# Editing an antibody interface with Pseudomonas aeruginosa PA2024

The surface that this antibody Fv covers on PA2024, an uncharacterized protein of Pseudomonas aeruginosa, combines a largely hydrophobic helical patch, a neighbouring pair of aspartates and a glycine-rich loop. The structures and outcomes described here are computed predictions, plausible but not verified by measurement.

Target sequence: MSPTLTHLALHVPDLDACIAFYETFCGMRVIHRRPGKGSQIVWMAEPGQEQRFIFVIMPGGQPRNLASDDYSHFGFALSSRAAVDDLARRAEAAGCLVWAPRDEPYPVGYYCGLRDPAGNYVEFSYGQPLGPGSEALPIP

Starting Fv: VH: EVTLKESGPALVKPTQTLTLTCTFSGFSLDNIYNRVGWIRQPPGKALEWLANILFGDLKRYNPSLKNRLTISKDTSKNQVVLTMTNMDPVDTATYYCARRELGYDIVWGQGTMVTVSS VL: DIQMTQSPSSLSASVGDRVTITCLASEDISNQVAWYQQKPGKAPKLLIYAADKLQSGVPSRFSGSGSGTDYTLTISSLQPEDFATYYCQQRGWSTLTFGGGTKVEIK

Here is the predicted structure of the unmutated complex.
């Protein structure tokens, strides 16, 4: 049985700010919390994916200060170009938009980028051969 | 400039529900960095945290009071509302709202005195 | 819930004295401690955040220290304007807890 990716673990300086971010923009929900060093450790998942992939959020550390040419990020798929535009507008109003919507050739597609309260980049895209509804798209 | 101002009744009878409004300016609660909380202080006694509301409607309550507290926001009016049920004379206190940004800056309102008596 | 035990509850001191105030957390709070000063009839004022970081505009005679569960506020040379009540606050667990306060009075 090959390894399966099941989680990412993030140290964040402000636990509740990150929970609010991932609930609001990514539709994730807290599915588990337990005591950790100096605060709580939290598991967040998309509804329906609770046994497949989670973010583990651990308090502590410093905010990331990524260089402008460092595009390390987490990616989420949206259902349309209009959904990307709407998310970008909401993110700009919330003070966390770092890349305005832009269009790139397949398999990159239409996307924007946010910064979470810990300084991680989070990309939202449409038109990639990834995620629900992409099963008929060609593998690049 | 960030400012906050508490408003509500100065006198409440035992068993009644207290509703306090925090009206603020100079920041948005729709911004991911801001939160508004309520803290009270009975005369001559220590500060007691009551509740916070963050971006995206995340709410936190003092566990000893959570069954009596409700916090909500109206971002179009720059307001946060606290409701506390079943008031008792021991709840007599100055009630403050405060804005906090990612654990650094805190700006307090002036406070409003609420007396609970017959 | 995290409890903060602050001591002493009051102390008397003279101008020029070194004053220390302690807070014990019921669990590890990893330096997520703030210290406040409050004068009668006023809202609290932040002095120290993250256990040892001085807030902008606060005199350097104030300092914070500690780790784990044990934290201390020190005033190195008490000034007339420092007679007030002081509070610690934990911010490390999705709740906020204040200590009971320390009243610093003129001797």
């Amino acid at each position: 049985m090959s390894p399966t990716l099941t989680h990412l673990a993030l140290h964040v300086p402000d636990l509740d700010a990150c929970i609010a971010f991932y609930e609001t923009f990514c539709g994730m929900r807290v599915i588990h919390r337990r005591p950790g060093k100096g605060s709580q450790i939290v598991w967040m998942a998309e509804p329906g994916q609770e046994q497949r992939f989670i973010f583990v959020i651990m308090p502590g550390g410093q905010p990331r200060n990524l260089a402008s040419d460092d595009y390390s990020h987490f990616g989420f798929a949206l259902s349309s170009r209009a959904a990307v535009d709407d998310l970008a507008r909401r993110a700009e109003a919330a003070g966390c938009l770092v890349w305005a919507p832009r269009d790139e050739p397949y398999p990159v597609g239409y996307y924007c980028g946010l910064r979470d309260p810990a300084g991680n980049y989070v990309e939202f895209s449409y038109g990639q051969p990834l995620g629900p509804g992409s099963e008929a798209l060609p593998i690049p | 400039e960030v400012t906050l101002k508490e408003s509500g009744p100065a006198l409440v009878k035992p068993t009644q529900t207290l509703t306090l409004t925090c009206t603020f300016s100079g920041f948005s609660l729709d911004n991911i960095y801001n939160r508004v909380g309520w803290i009270r202080q009975p005369p001559g006694k220590a500060l007691e945290w009551l509740a916070n509301i963050l971006f995206g409607d995340l709410k936190r309550y003092n566990p000893s009071l959570k069954n009596r507290l409700t916090i909500s926001k109206d971002t179009s009016k720059n307001q946060v509302v606290l409701t506390m049920t079943n008031m008792d004379p021991v709840d007599t206190a100055t009630y403050y709202c405060a804005r906090r940004e990612l654990g650094y800056d805190i700006v307090w309102g002036q406070g409003t005195m609420v007396t609970v008596s017959s | 819930d995290i409890q903060m035990t602050q001591s002493p509850s009051s102390l008397s001191a003279s101008v020029g004295d070194r004053v220390t105030i302690t807070c014990l957390a019921s669990e590890d709070i990893s330096n997520q401690v703030a210290w406040y000063q409050q004068k009668p009839g006023k809202a609290p004022k932040l002095l120290i955040y993250a256990a040892d970081k001085l807030q902008s505009g606060v005199p350097s005679r104030f300092s914070g220290s500690g780790s784990g569960t044990d934290y201390t506020l020190t005033i190195s040379s008490l000034q007339p304007e420092d007679f007030a009540t002081y509070y610690c606050q934990q911010r490390g667990w999705s709740t906020l807890t204040f200590g009971g306060g320390t009243k610093v009075e003129i001797k």

Binder residues carry the prefix H: for the heavy chain or L: for the light chain, and unprefixed residues belong to the target. Numbering is sequential along each chain.

Initially, H:Ile32 and H:Phe55 cover the hydrophobic patch around Phe21, Phe25 and Ala94. H:Arg35 and H:Arg60 pair with Asp14 and Asp16, respectively, and L:Trp93 lies along the loop from Pro35 to Gln40. Each mutant is made from, and compared with, the running best.

## H:D30N/L:G92Y

H:Asp30 grazes Ala93 and Ala94, while the backbone of L:Gly92 in CDR-L3 hydrogen-bonds to Ser39. With asparagine and tyrosine in their places, the mutant ranks worse, and the starting design stays. L:Tyr92 bonds to the backbone of Ser39 and Gln40 and reaches Pro59, but H:Phe55 trades Thr24, Phe25 and Ala94 for Phe21. That shift may be costly, though neither edit can be blamed alone.

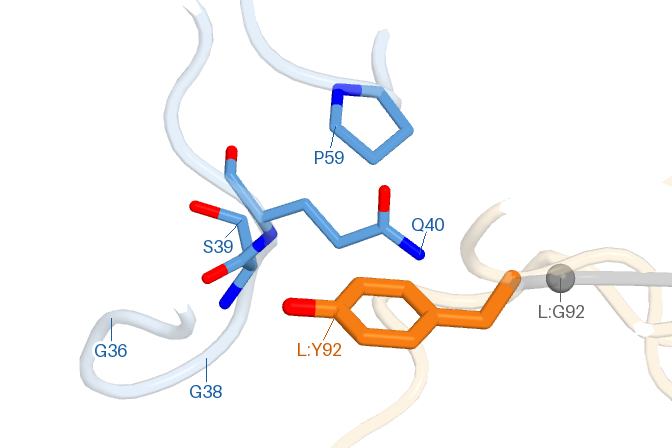
L:G92Y beside Ser39, Gln40 and Pro59, with the old residue gray, the new side chain orange and the target's residues blue. Dashes in these pictures mark polar contacts in a single prediction; the description keeps to bonds found in a majority of the models.

## H:R35A

Alanine replaces H:Arg35, the CDR-H1 residue salt-bridged to Asp14. The edit is predicted to boost binding and is carried forward. H:Ala35 makes no lasting contact, but Asp14 now accepts a hydrogen bond from the backbone of H:Gly103, and L:Gln32 meets Pro59. Removing the long side chain plausibly lets the neighbouring loops settle against the target.

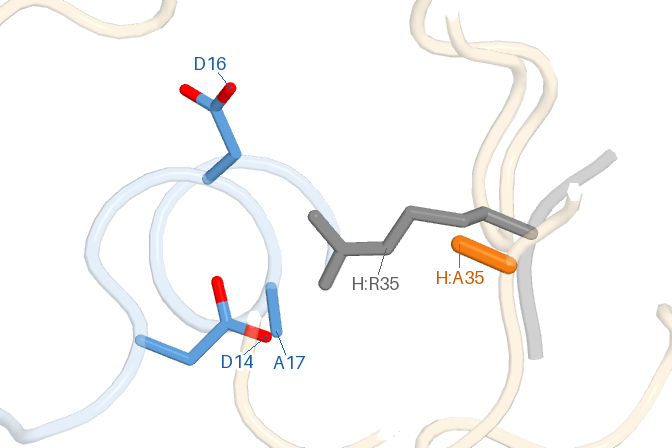
H:R35A near Asp14, Asp16 and Ala17.

## H:L54Y/L:S94L

H:Leu54 in CDR-H2, resting on Asp16, becomes tyrosine, and L:Ser94, hydrogen-bonded to Asp16 and Arg33, becomes leucine. The predicted effect is positive, and both edits enter the running best. H:Tyr54 covers Asp16 and Ala17 and gives Asp16 a hydrogen bond that leucine cannot offer. L:Leu94 lies against Arg33 and Gln40. Either change could account for the gain.

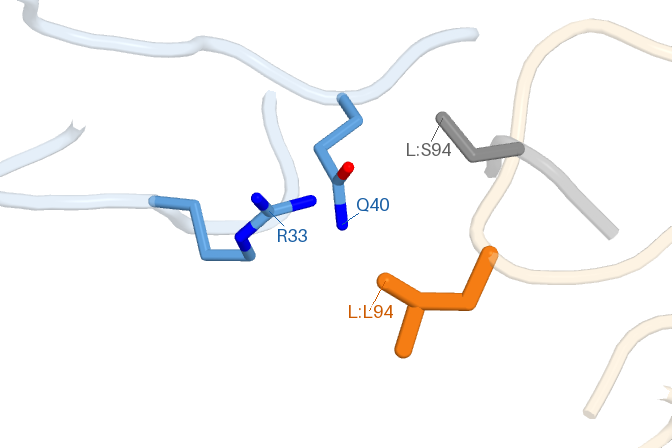
L:S94L beside Arg33 and Gln40, with the old binder laid onto the new pose.

## L:S30I/L:K53S/L:G92N

Before these edits, L:Ser30 touches Gly38, L:Lys53 brushes Gln62, and L:Gly92 shares a backbone hydrogen bond with Gln40. The ranking hardly moves, so none is kept. L:Ile30 contacts Lys37 and Ser39, and L:Ser53 remains peripheral. L:Asn92 retains the Gln40 bond and adds one to the Gly38 backbone, perhaps offset by L:Asp28 and L:Trp93 losing their packing on that glycine.

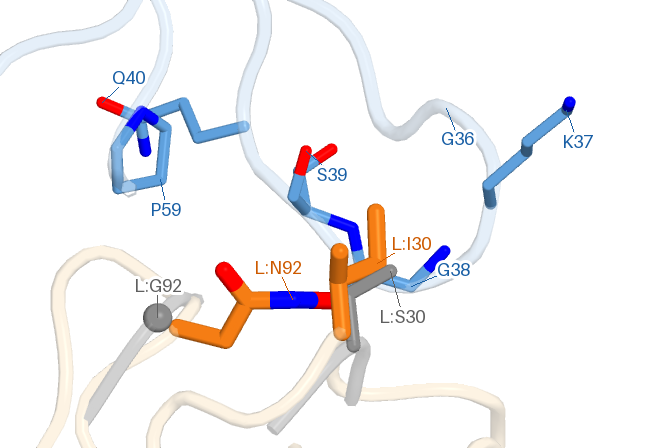
L:G92N and L:S30I with the Gly36 to Gln40 loop and Pro59.

## H:L58Y/L:Q32S/L:G92R

This mutant alters H:Leu58, which sits on Asp16, Ile19 and Ala20, along with L:Gln32 on Pro59 and L:Gly92 at the Gln40 backbone. It ranks worse and is dropped. H:Tyr58 keeps the leucine's contacts and adds hydrogen bonds to Asp16 and Arg33. The shorter L:Ser32 leaves Pro59, which L:Arg92 reaches while giving up the Gln40 bond. A poorer light-chain fit may outweigh the added bonds, but the causes cannot be separated.

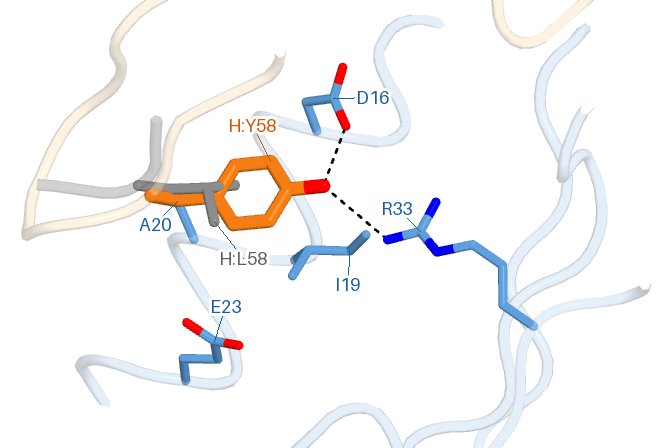
H:L58Y among Asp16, Ile19, Ala20 and Arg33.

## L:K53N/L:W93Q

L:Lys53, at the fringe near Gln62, becomes asparagine, and L:Trp93, spread over Pro35, Gly38 and Ser39, becomes glutamine. The predicted effect is neutral, and the running best stands. L:Asn53 stays marginal. L:Gln93 still touches Pro35, bonds to the Gly36 backbone and engages Gln40 through its own backbone. Polar contacts may thus substitute for a large ring on this loop.

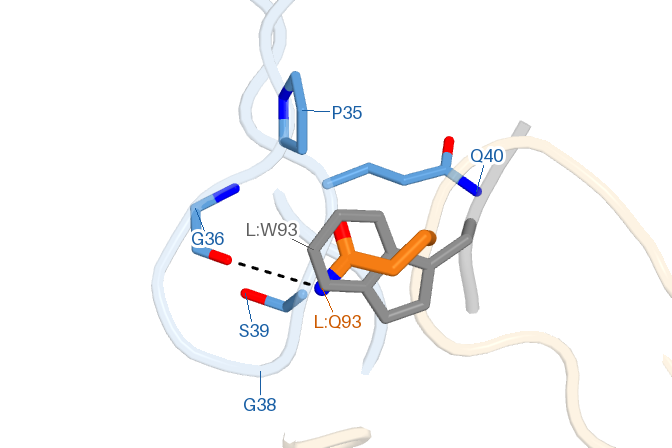
L:W93Q near Pro35, Gly36 and Gln40.

## H:R60Y/L:Y49L/L:L94E

H:Arg60 forms a salt bridge with Asp16, despite lying close to the like-charged Arg33. The framework residue L:Tyr49 skims Gln62, and L:Leu94 contacts Arg33 and Gln40. Replacing all three is predicted to diminish binding, and the edits are discarded. H:Tyr60 hydrogen-bonds to Asp16, L:Glu94 pairs with Arg33, and L:Leu49 has no stable partner. Removing a positive charge and adding a negative one near Asp16 may be unfavorable, although the framework edit could also contribute.

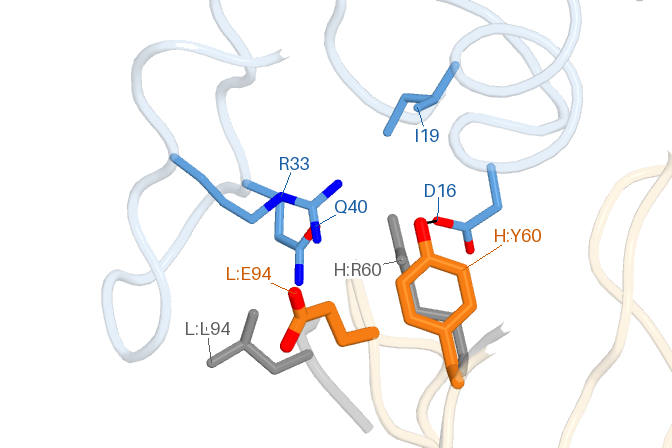
H:R60Y and L:L94E with Asp16, Ile19, Arg33 and Gln40.

## L:Q32R

In CDR-L1, arginine replaces L:Gln32, which rests against Pro59. The mutant ranks far worse and is not kept. L:Arg32 still touches Pro59 and bonds to the Pro13 backbone, but L:Asp28 and L:Ser30 lose their packing on Gly38, and L:Trp93 now reaches Leu15 and Asp16. The longer, charged side chain finds no acidic partner and probably disturbs how the light chain sits.

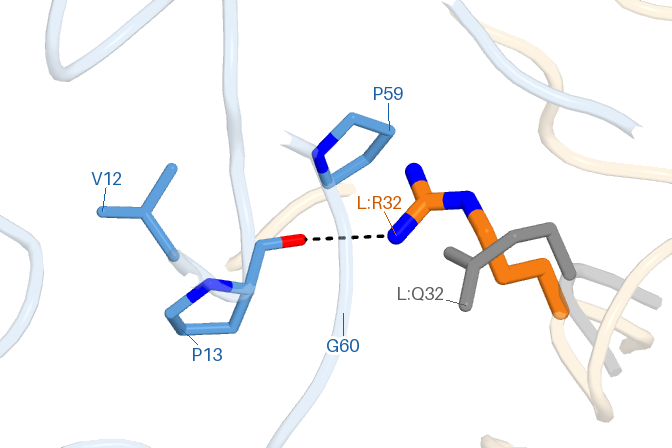
L:Q32R near Val12, Pro13, Pro59 and Gly60.

## H:Y54R

H:Tyr54, which bonds to Asp16 and also covers Ala17, changes to arginine. Predicted binding is about the same, so tyrosine stays. H:Arg54 forms a salt bridge with Asp14 and stretches over Asp16, Ala17 and Ala20, while H:Leu58 and H:Arg60 lose some packing. The site appears to accept different large side chains that can lie on the helix and reach a carboxylate.

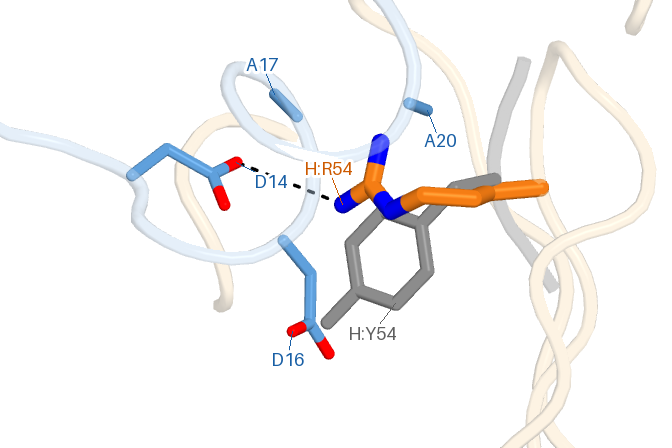
H:Y54R with Asp14, Asp16, Ala17 and Ala20.

## H:Y33E/L:W93Y/L:L94S

Here the edits fall on H:Tyr33, which touches Pro117, L:Trp93 on the glycine-rich loop, and L:Leu94 beside Arg33 and Gln40. Their predicted effect is negative, and none is retained. L:Tyr93 stays on the loop, and L:Ser94 bonds to Asp16, Arg33 and Gln40. H:Glu33, however, leaves Pro117 and only grazes Arg115. Losing nonpolar cover on the proline is a plausible cost, though it is not tested separately.

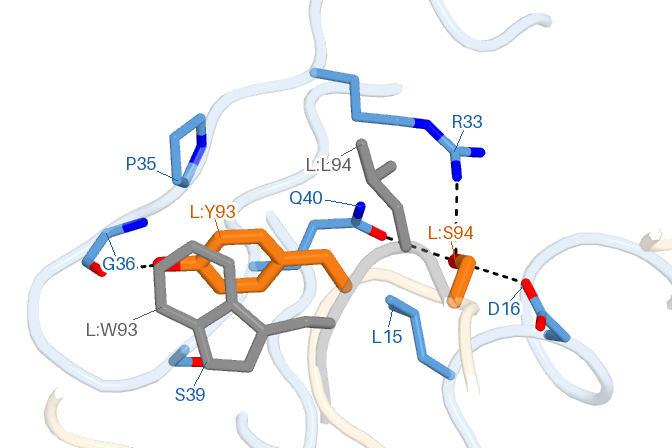
L:W93Y and L:L94S near Asp16, Arg33, Pro35 and Gln40.

## H:I32W/H:Y33A/L:S30E

H:Ile32 nestles among Phe21, Cys96, Asp116 and Pro117, with its backbone bonded to that of Ala94. It becomes tryptophan, while H:Tyr33 on Pro117 becomes alanine and L:Ser30 on Gly38 becomes glutamate. The predicted effect is strongly negative, and the mutant is rejected. The Fv cannot be placed reliably, so its new contacts are unknown. Tryptophan may overfill the hydrophobic site, but the lost tyrosine ring or added charge could also matter.

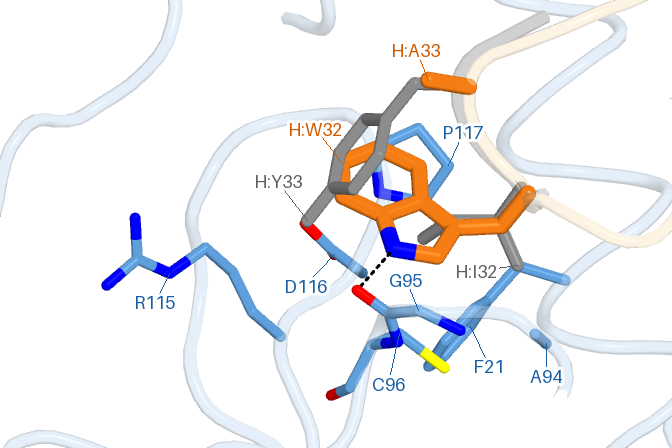
H:I32W and H:Y33A with Phe21, Ala94, Cys96 and Pro117.

## H:I32V/L:V33L/L:G92Y

H:Ile32, in the site by Phe21 and Cys96, now becomes valine. L:Val33, which has no regular target contact, becomes leucine, and L:Gly92, bonded to the Gln40 backbone, becomes tyrosine. This combination ranks better and takes over as the running best. H:Val32 keeps the Ala94 bond and fits against Phe21, Phe25 and Cys96, while L:Tyr92 covers Gln40 and Pro59. Any effect of L:Leu33 is presumably indirect. Improved packing is a likely reason, but L:G92Y also appears in an earlier mutant that ranks worse, so its own value is uncertain.

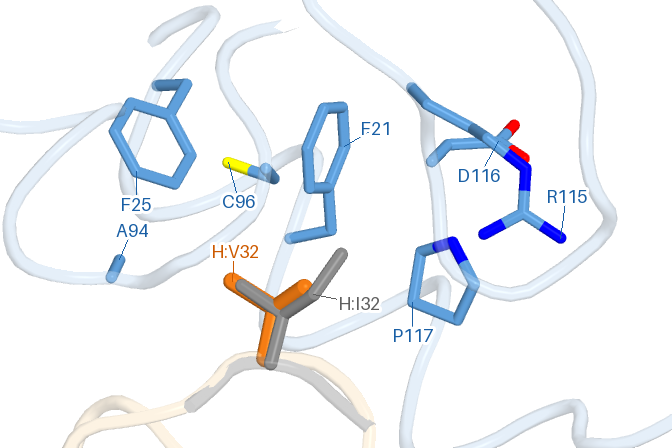
H:I32V among Phe21, Phe25, Ala94 and Cys96.

## H:G56N/L:W93S

Asparagine replaces H:Gly56, just within reach of Thr24, and serine replaces L:Trp93, now on Lys37, Gly38 and Gln40. The mutant ranks about level and is set aside. H:Asn56 hydrogen-bonds to Thr24 and the Ala20 backbone, whereas L:Ser93 offers only a backbone bond to Gln40. Gains on the helix may balance losses on the loop, or both may matter little.

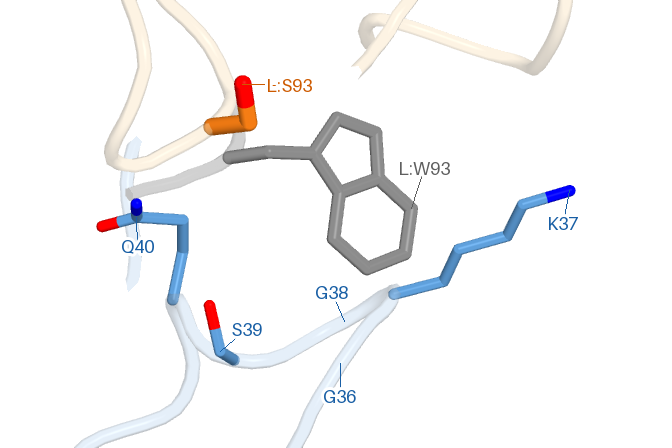
L:W93S beside the loop from Gly36 to Gln40.

## L:N31K/L:W93S

The same removal of L:Trp93 from the loop is paired with lysine in place of L:Asn31, which has no persistent target contact. Again the predicted effect is neutral, and neither edit is adopted. L:Lys31 stays off the target, and L:Ser93 scarcely reaches Gln40. L:Glu27 and L:Tyr92 gain bonds to the Gly38 backbone, suggesting that neighbours can compensate for the missing ring.

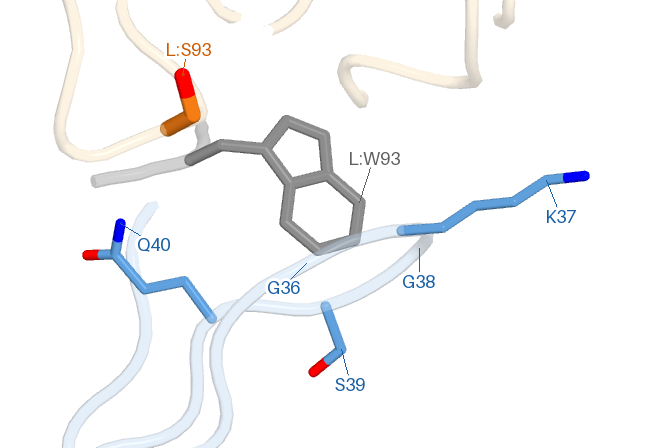
L:W93S with Lys37, Gly38, Ser39 and Gln40.

## H:D30N

H:Asp30, at the rim near Ala93 and Ala94, changes to asparagine on its own. The ranking is essentially unchanged, and aspartate remains. H:Asn30 gains a hydrogen bond to the Ala93 backbone, but such a peripheral bond probably offers little over one to water.

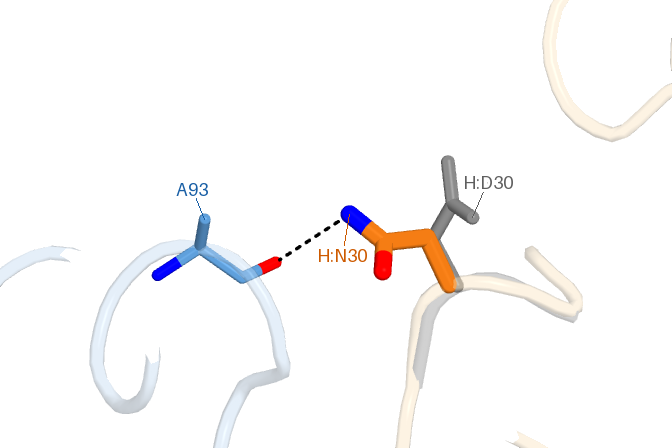
H:D30N beside Ala93.

## L:L94S

L:Leu94, which now engages Ser39 through its backbone, reverts to serine. Predicted binding holds steady, and the running best keeps leucine. L:Ser94 recovers its hydrogen bonds to Asp16 and Arg33. The equivalence hints that H:L54Y supplies the earlier joint gain, although the surrounding sequence now differs.

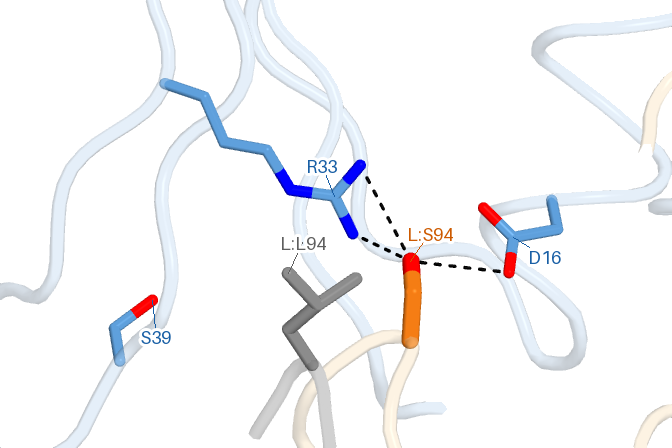
L:L94S near Asp16, Arg33 and Ser39.

## H:Y33I

Isoleucine replaces H:Tyr33, which lies on Cys96 and Pro117 and bonds to the Arg115 backbone. The mutant ranks about the same and is not carried forward. H:Ile33 retains only the Pro117 contact, suggesting that nonpolar cover of the proline matters more than the tyrosine's hydrogen bond.

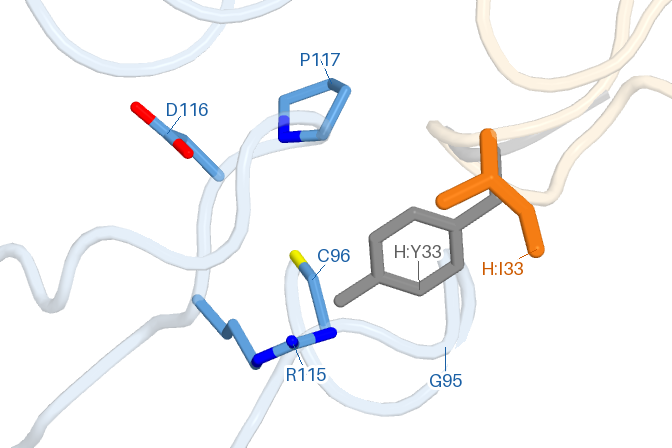
H:Y33I with Cys96, Arg115 and Pro117.

## H:Y33W

The same tyrosine, among Cys96, Arg115 and Pro117, is enlarged to tryptophan. No clear change in binding is predicted, so H:Tyr33 stays. The indole spans Arg115, Asp116 and Pro117, and the residue bonds to the Gly95 backbone, while H:Val32 loses Phe25. There seems to be room for extra bulk here, but no net reward.

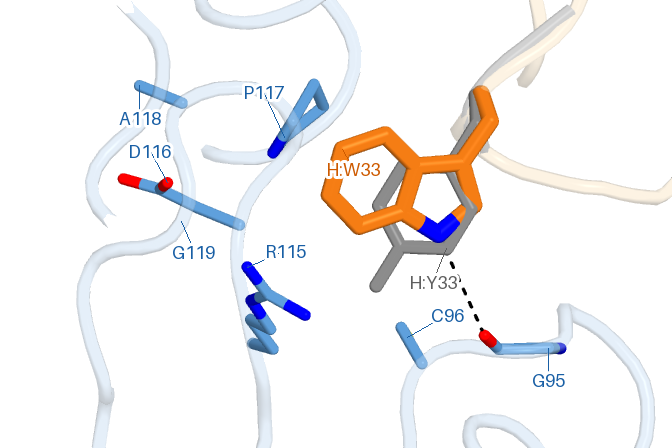
H:Y33W near Gly95, Arg115, Asp116 and Pro117.

## H:G56N/H:L102A/L:T95P

H:Gly56 lightly touches Thr24, H:Leu102 in CDR-H3 spans Pro13 and Pro63, and L:Thr95 has no firm target contact. Editing them together leaves the ranking much as it is, and the running best is retained. H:Asn56 again bonds to Ala20 and Thr24, the shorter H:Ala102 reaches only Pro63, and L:Pro95 stays off the target. Added hydrogen bonds and lost packing may roughly cancel.

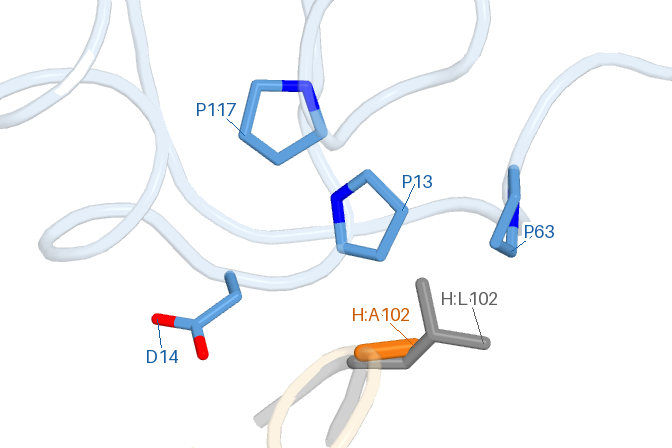
H:L102A with Pro13, Asp14, Pro63 and Pro117.

## The final design and what the predictions favor

The overall best carries H:I32V/H:R35A/H:L54Y and L:V33L/L:G92Y/L:S94L. It ranks far better than the starting Fv, and its interface is predicted with confidence.

Final Fv: VH: EVTLKESGPALVKPTQTLTLTCTFSGFSLDNVYNAVGWIRQPPGKALEWLANIYFGDLKRYNPSLKNRLTISKDTSKNQVVLTMTNMDPVDTATYYCARRELGYDIVWGQGTMVTVSS VL: DIQMTQSPSSLSASVGDRVTITCLASEDISNQLAWYQQKPGKAPKLLIYAADKLQSGVPSRFSGSGSGTDYTLTISSLQPEDFATYYCQQRYWLTLTFGGGTKVEIK

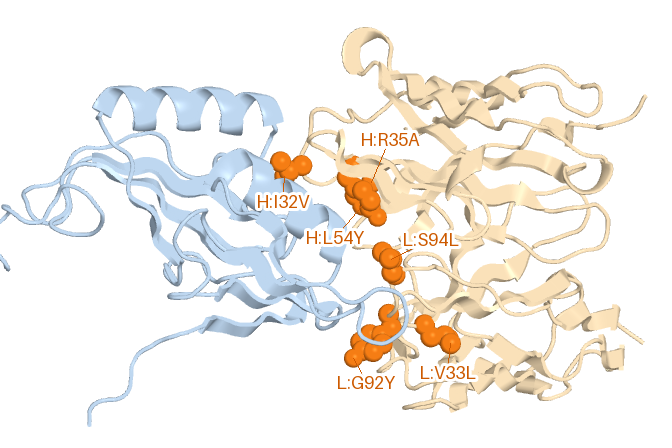
The whole final complex, with the target pale blue, the binder pale orange and side chains that differ from the start as orange spheres.

On the hydrophobic patch, the predictions favor a compact aliphatic residue such as H:Val32 against Phe21, Phe25 and Cys96, with H:Phe55 alongside. Pro117 suits a sizeable nonpolar surface at H:33, where tyrosine, isoleucine and tryptophan serve similarly.

Around the aspartates, they favor alanine at H:35, the only gain traced to a single edit, with Asp14 met by the H:Gly103 backbone. Asp16 is surrounded by tyrosine or arginine at H:54, together with H:Leu58 and H:Arg60. In the light chain, L:Gln32 and L:Tyr92 cover Pro59, while L:93 tolerates smaller polar residues in the combinations tried and L:94 accepts leucine or serine.

The clearest edit to avoid is arginine at L:32. Combined edits also argue, less directly, against great bulk at H:32, alanine or glutamate at H:33, and a more negative binder surface near Asp16. Added hydrogen bonds and salt bridges often bring no predicted gain, so this target appears to favor a good fit of the loops over extra polar contacts.